Tuning a minibinder against a Lactobacillus peptidase M10 protein

The starting design is a 78-residue minibinder that lays a strand and a helix against a Lactobacillus peptidase M10 metallopeptidase domain-containing protein. All structures and effects on binding here are computed predictions, not measurements.

The target, possibly one domain of the full protein: MILAGKTGKSSKKKSKSKKNRIPTANVLIYLNSHNPDYELVQKALKAWNKTKAFRFRQVKNLKKTNILITSGNYGETTWAGMTQMANVPRGYLYGSIIYLNDYYLNQLSSHIQLAVAEHELVHAIGLNHNDTEPSVMNPAVLDENAYTIQKCDIEAVKRIYHKR

The starting binder: MDLEELKKLKNLKKVAEITSKSGDKYRIYLTKEDDQYVIYVVQETEGGVTIFPIYLDKGDPEKVQELIEFIIKVLKFI

Predicted structure:
């Protein structure tokens, strides 16, 4: 005879918070640490991390890397940044490569340089351009009116990565 | 840099050819210039050829191979 009895369902409130499950990508900054772009990229990682919408974690191990970022003088390419991203379902991180073109970056203010780096980082995680409102994802990132991270950009990242 | 300039480099070795998932064609070259390895990712499109150099510090050949493998992994799925 099985008796009706409570055998111990946990009544403990779950200690996990949604903050501990922030979507994360591992970024390898493939540059000499004395290269000014090294610190520029670190500032861009920090700017996105402050939003709490996504976490870019700097790593040193290529085997753990989702996003590799490097720079150089590539000449008159028409772009200040370029992202090669694996074409996989949105919200899945397979791998990306970001190139920052010093030919253009060296002619830009620090504000615009930061906007370029912020822009490429979220290309690498699947965001497309947005030219319908103020946005870091505006295609004209070289414009002196370039935007850094905006509320709409944060919401766009959440739509991709915060769905269950 | 253009393709003619690339082909003039000493000790240039082609290490991979990739057709990506979307049909784009890539070639990967490796050279060593004054103790510095350089990987050249060459993209061919109807609009022309784009070359992406990746400069490596003087390093272990094993680390060069790991980087090439990462690049191939990404390019295959573009």
């Amino acid at each position: 005879m099985i008796l009706a009895g409570k055998t111990g369902k946990s009544s403990k409130k779950k200690s996990k918070s949604k903050k501990n499950r922030i979507p994360t990508a591992n970024v390898l900054i493939y540059l000499n640490s004395h290269n000014p772009d090294y610190e520029l990229v670190q500032k861009a990682l920090k700017a996105w991390n402050k939003t709490k919408a996504f976490r870019f974690r700097q790593v040193k191990n290529l085997k753990k890397t989702n996003i590799l970022i490097t720079s150089g003088n590539y000449g008159e390419t028409t772009w200040a940044g370029m992202t090669q991203m694996a074409n996989v379902p949105r919200g899945y991180l397979y791998g990306s490569i970001i190139y920052l073109n010093d030919y253009y970056l060296n002619q830009l203010s620090s504000h615009i340089q930061l906007a370029v780096a912020e822009h490429e980082l979220v290309h690498a995680i699947g965001l497309n351009h947005n030219d319908t409102e103020p946005s870091v994802m505006n295609p004209a990132v070289l414009d002196e009116n370039a935007y850094t991270i905006q509320k709409c950009d944060i919401e766009a990242v959440k739509r991709i990565y915060h769905k269950r | 840099m253009d393709l003619e300039e690339l082909k003039k480099l000493k000790n240039l070795k082609k290490v991979a050819e990739i057709t990506s998932k979307s049909g784009d064609k890539y070639r990967i070259y490796l050279t060593k210039e004054d103790d510095q390895y350089v990987i050249y990712v060459v993209q061919e499109t109807e609009g022309g050829v784009t070359i992406f150099p990746i400069y490596l510090d003087k390093g272990d050949p094993e680390k060069v191979q790991e980087l090439i493998e990462f690049i191939i992994k990404v390019l295959k799925f573009i």

On the binder's fourth strand, Phe52 rests against target Trp79, Met82 and Tyr99, Pro53 makes a backbone hydrogen bond to target Tyr74, and Ile54 meets target Tyr30, Thr70 and Tyr99. Along its second helix, Phe70 covers target Leu62, Thr65 and Leu68, Val74 lies over target Gly95, Ser96 and Ile97, and Phe77 meets target Ala86 and Tyr94. Residues not marked as the target's belong to the binder. Each mutant is built on and compared with the baseline, the best design so far.

What do T50E, P53H and F70Y do to affinity for the target?

Result: They raise predicted affinity, and this mutant becomes the baseline. Tyr70 keeps the old ring's contacts, reaches target Ile97 and hydrogen-bonds to the backbone of target Asn66 and Ser96. On the strand, Glu50 hydrogen-bonds to target Trp79 where threonine had no lasting contact, while His53 preserves proline's interactions. Asp57 also bonds to target Asn32. The added hydrogen bonds plausibly help, but no single substitution can take the credit.

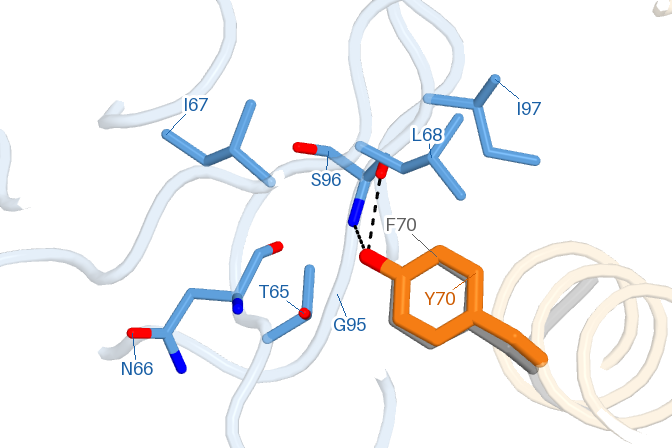
F70Y, with the old side chain gray and the new one orange, beside target Thr65, Asn66, Leu68, Ser96 and Ile97 in blue. The close-ups each come from a single predicted structure, whose polar contacts are dashed; a bond that most other predictions lack is treated as absent in the text.

Would you rate F52I with L56F as positive, negative or null for affinity?

Result: Negative, by prediction, so the baseline stays. Ile52 keeps the ring's partners and adds target Tyr74, while Phe56, in a loop, meets target Tyr30 as leucine did. Asp57 loses its bond to target Asn32. Isoleucine may fit the aromatic patch less well, though either substitution could be responsible.

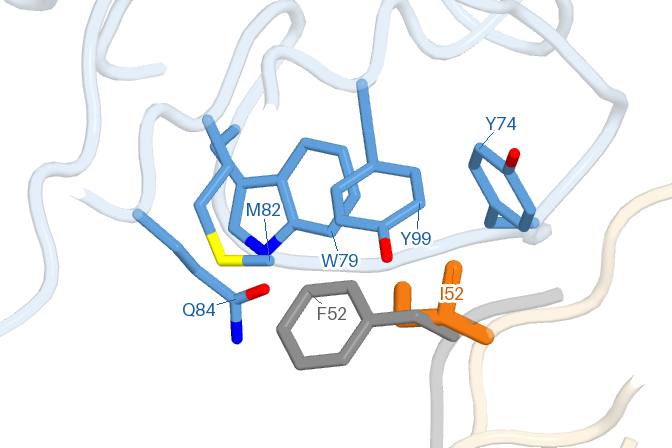
F52I among target Tyr74, Trp79, Met82 and Tyr99.

Judge the I54L and E66R mutant: does binding drop?

Result: No, predicted binding holds steady, and the baseline stands. Leu54 keeps target Tyr99 and trades target Tyr30 for Thr70, apparently an even exchange. Helix position 66 only grazes target Leu62 with either charge.

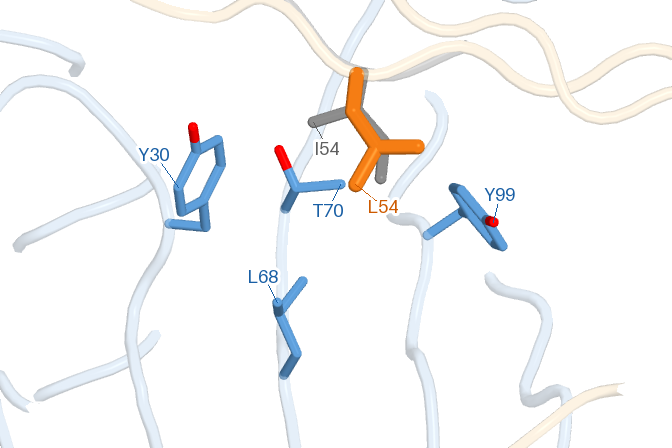
I54L near target Tyr30, Thr70 and Tyr99.

Does the Y55I, L75H and F77V mutant bind more tightly than the baseline?

Result: No, about as tightly in the prediction, so it is set aside. Positions 55 and 75 remain marginal. Val77 retains the ring's partners and the bond to target Asn87, which joins backbone to backbone and needs no particular side chain.

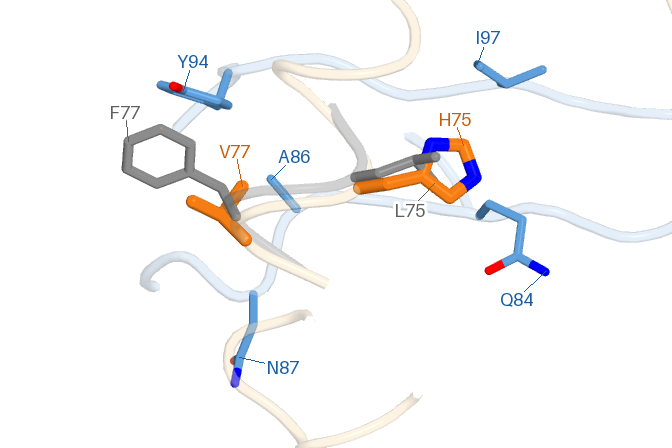
F77V and L75H near target Gln84, Ala86, Asn87, Tyr94 and Ile97.

What do H53I, K73F and F77W do to affinity?

Result: Nothing meaningful is predicted, and none is kept. Ile53 and Trp77 preserve the backbone bonds to target Tyr74 and Asn87. Trp77 lets go of target Tyr94, while Phe73 leans on that residue as lysine did.

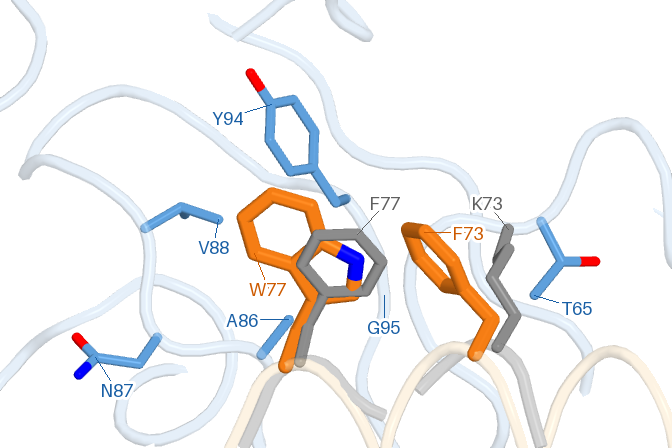
F77W and K73F beside target Ala86, Asn87 and Tyr94.

Is K63P with E66D positive, negative or null for affinity?

Result: Most likely null, as modelled, leaving the baseline in place. Neither lysine nor proline at helix position 63 engages the target consistently, and Asp66 skims target Leu62 as glutamate did.

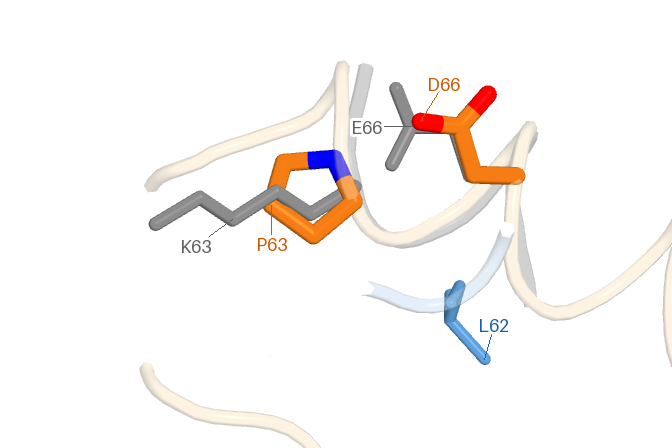
E66D and K63P near target Leu62.

Consider S22P with F52L: does binding drop?

Result: No, computed binding holds steady, and neither is adopted. Loop position 22 stays off the interface. Leu52 touches the same target residues as Ile52 did, suggesting that a nonpolar side chain can serve here without a ring.

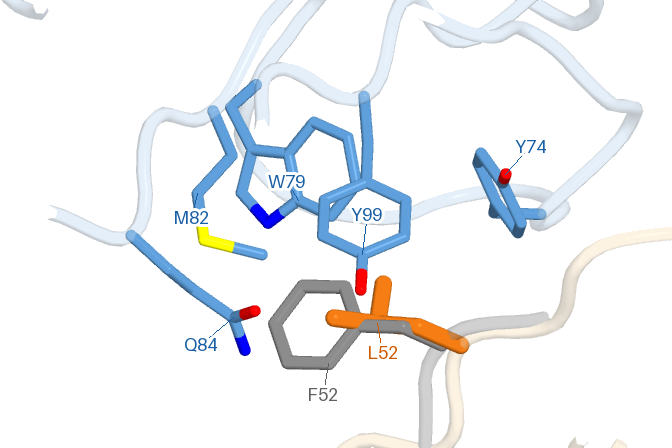
F52L among target Tyr74, Trp79, Met82 and Tyr99.

Does the Y26A, K63R and Y70I mutant bind more tightly than the baseline?

Result: No, it is predicted to bind about as tightly, and is not kept. Ile70 loses tyrosine's hydrogen bonds and holds only target Leu62, while Ala26 gives up a faint touch on target Gln84. However, Arg63 now lies against target Tyr30 and Leu62, and Gln43 bonds to target Gln84, gains that may offset the loss.

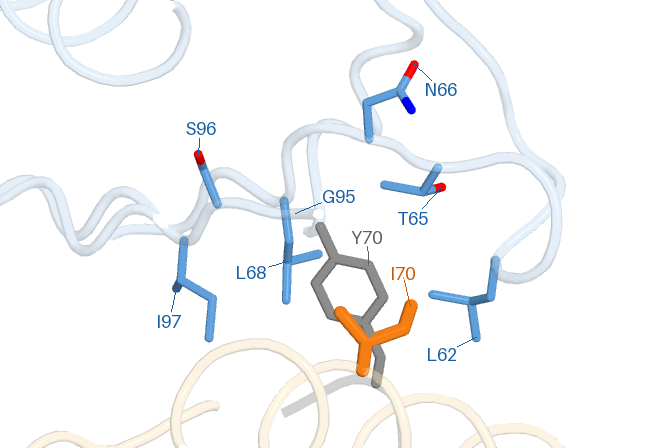
Y70I near target Leu62, Asn66, Leu68 and Ser96.

What do F52I, I54V and Y70H do to affinity?

Result: They lower predicted affinity sharply and are discarded. His70 still touches target Leu62, Leu68 and Ile97 but lacks tyrosine's bonds to the target backbone. The shorter Val54 loses target Tyr99, and Ile52 repeats its earlier contacts. Weakening strand and helix together may explain the fall.

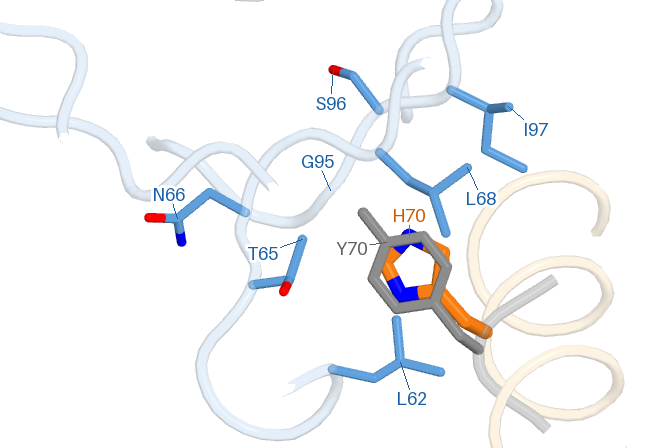
Y70H near target Leu62, Asn66, Leu68, Ser96 and Ile97.

Would you call Y26M with Y55R positive, negative or null for affinity?

Result: Null is the prediction, so the baseline remains. Both strand positions are peripheral: Met26 loses a glancing contact with target Gln84, and Arg55, like tyrosine, only brushes target Tyr30.

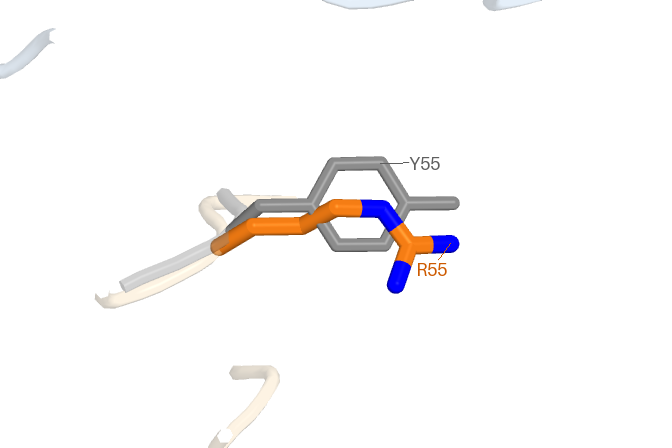
Y55R, with no target residue close enough to be drawn.

Judge the Y55K and L56V mutant: does binding drop?

Result: No, predicted binding climbs, and this becomes the baseline. Lys55 stays marginal, and Val56 has less contact with target Tyr30 than leucine had. The gains lie nearby: Asp57 makes a backbone hydrogen bond to target Tyr30, Lys63 settles against that same residue, and Leu67 reaches target Leu68. Meanwhile Ile54 loses target Tyr99 and Asp57 loses target Asn32. A smaller residue at 56 may let the loop seat better, but its effect is not isolated.

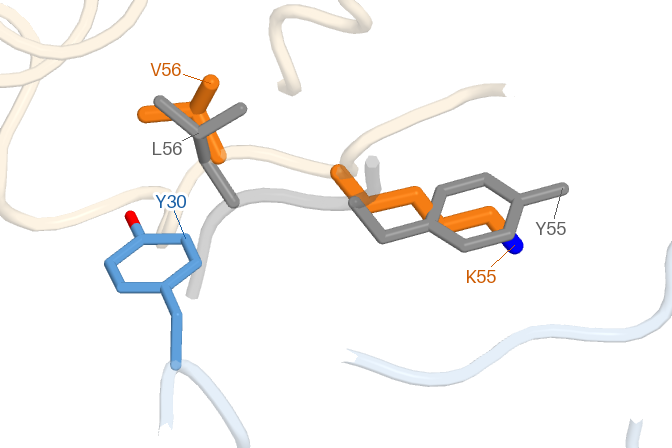
L56V and Y55K beside target Tyr30.

Does the K73V and V74W mutant bind more tightly than this baseline?

Result: No, far less tightly by prediction, so it is dropped. Val73 still touches target Tyr94 but loses lysine's hydrogen bond to its backbone. Trp74 leaves target Gly95 and Ser96 for Gln84 and Ala86, and the newly gained contacts with target Tyr30 and Leu68 vanish. Tryptophan may be too bulky for valine's seat against the target strand.

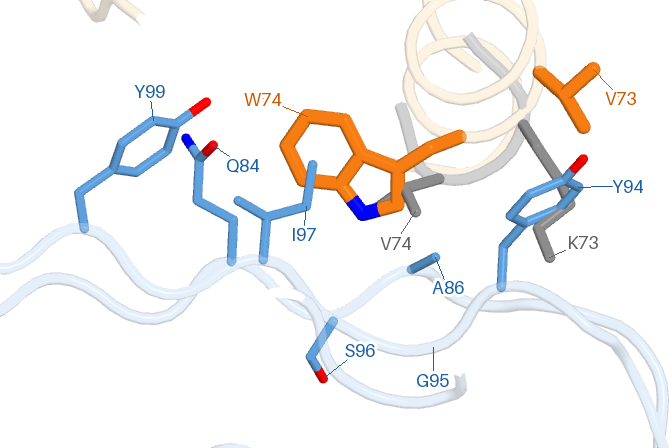
V74W and K73V near target Gln84, Ala86, Tyr94, Gly95 and Ile97.

What do V56I, Y70Q and I78K do to affinity?

Result: They greatly lower modelled affinity, and the baseline stays. Gln70 holds only target Leu62, losing the ring's other packing and its hydrogen bonds. Ile56 presses on target Tyr30 while Asp57 and Lys63 lose it, and terminal Lys78 meets target Gln84 as isoleucine did. Unlike in the Y70I mutant, little appears to compensate for the missing tyrosine.

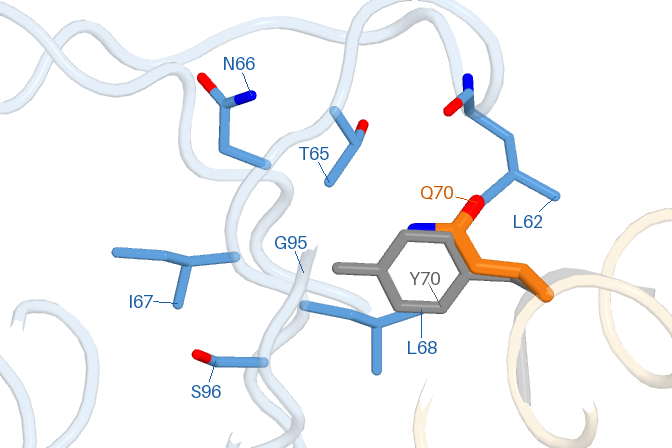
Y70Q near target Leu62, Thr65, Asn66, Leu68 and Ser96.

Is F52Y with H53F positive, negative or null for affinity?

Result: Probably null, as computed, and neither is carried forward. Tyr52 keeps phenylalanine's partners. Phe53 retains the backbone bond and spreads onto target Gly72 and Asn73, but Glu50 loses its bond to target Trp79, perhaps cancelling any gain.

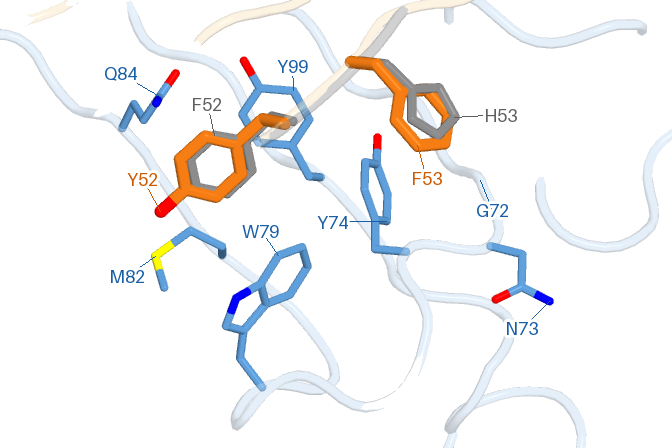
F52Y and H53F beside target Gly72, Asn73, Tyr74, Trp79 and Tyr99.

Consider I54K with E66F: does binding drop?

Result: Yes, predicted binding drops steeply, and the mutant is rejected. The binder sits differently, with position 54 moving from target Tyr30 to Tyr99 and the once peripheral position 66 lying against target Leu28, Tyr30, Leu62 and Leu68. A charge in a nonpolar seat, a new ring favoring another arrangement, or both could be the cause.

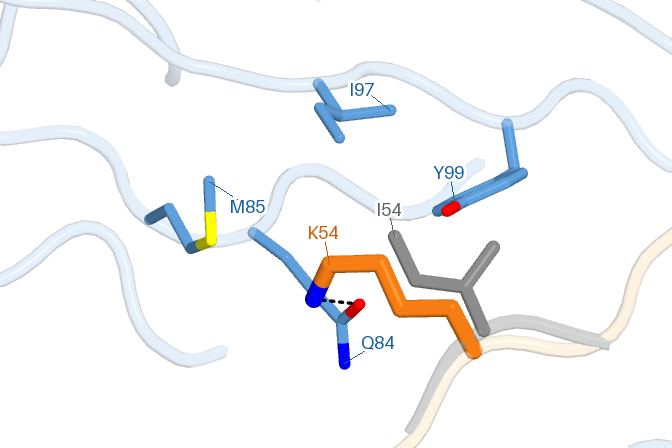
I54K, with the old binder laid onto the new pose, near target Gln84, Met85, Ile97 and Tyr99.

Does the D57R, L67I and V74K mutant bind more tightly than the baseline?

Result: No, it is expected to bind much less tightly, and is discarded. Arg57 loses the backbone bond to target Tyr30, and Ile67 loses target Leu62 and Leu68. Lys74 abandons target Ser96 and Ile97 and bonds to the backbone of target Tyr94. The binder shifts, breaking hydrogen bonds from Tyr70 and Lys73. Lysine plausibly suits valine's nonpolar seat poorly, though all three substitutions may contribute.

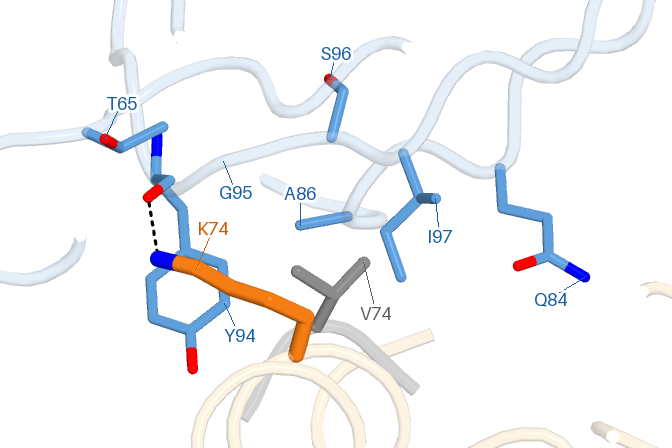
V74K near target Tyr94, Gly95, Ser96 and Ile97.

What do E66D and L75S do to affinity?

Result: Nothing meaningful; predicted affinity holds steady, as does the baseline. Asp66 still skims target Leu62, and Ser75 gives up only a light touch on target Gln84.

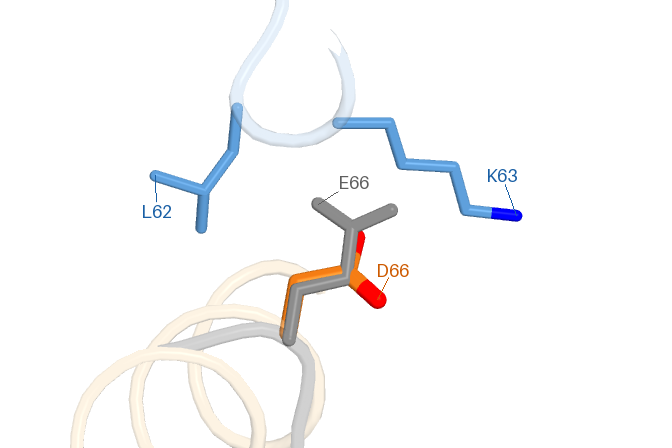
E66D near target Leu62 and Lys63.

Would you rate E66S with L75M as positive, negative or null for affinity?

Result: Most likely null, by prediction, so neither is kept. Ser66 remains at the rim. Met75 rests more fully on target Gln84 than leucine did, while Leu67 loses target Leu68, with no evident net benefit.

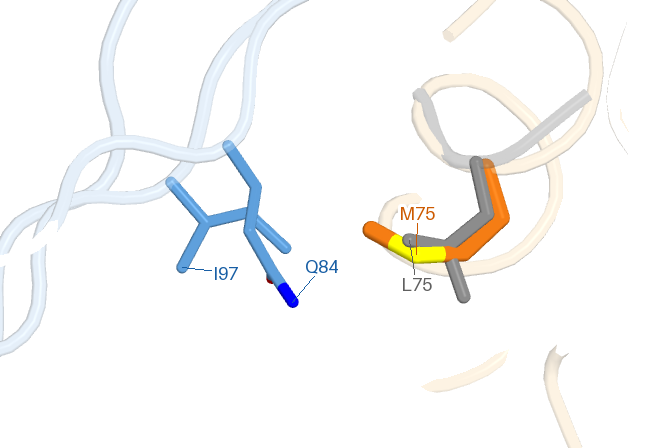
L75M near target Gln84 and Ile97.

The best design overall carries T50E, P53H, Y55K, L56V and F70Y. It is predicted to bind better than the start, with a confidently modelled interface.

Its sequence: MDLEELKKLKNLKKVAEITSKSGDKYRIYLTKEDDQYVIYVVQETEGGVEIFHIKVDKGDPEKVQELIEYIIKVLKFI

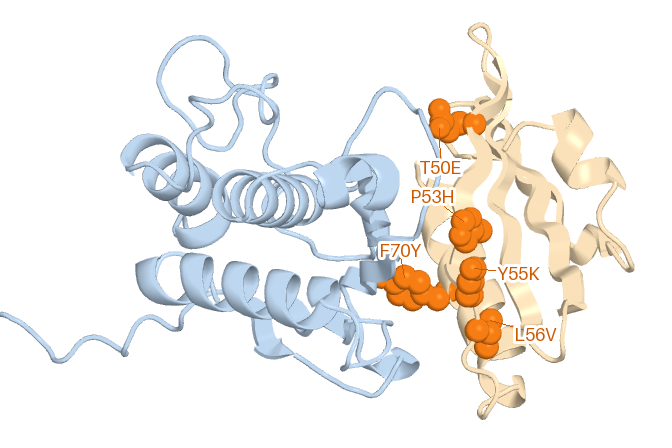
The final complex, with the target pale blue, the binder pale orange and side chains that differ from the start as orange spheres.

For this target, the predictions favor a strand with a sizeable hydrophobic residue at 52 (phenylalanine, tyrosine or leucine), isoleucine or leucine at 54, and perhaps a small residue at 56 that lets Asp57 approach target Tyr30. On the helix, they favor Leu67, a compact Val74, and Tyr70 and Lys73, which combine packing with hydrogen bonds to the target backbone. Positions 53 and 77 bond through their own backbones and accept varied side chains, while 55 and 75 are permissive rim sites.

The predictions argue against bulk or charge at 74, lysine at 54, phenylalanine at 66, isoleucine at 52, and histidine or glutamine at 70. Each of these came with other substitutions, so the individual warnings remain inferences.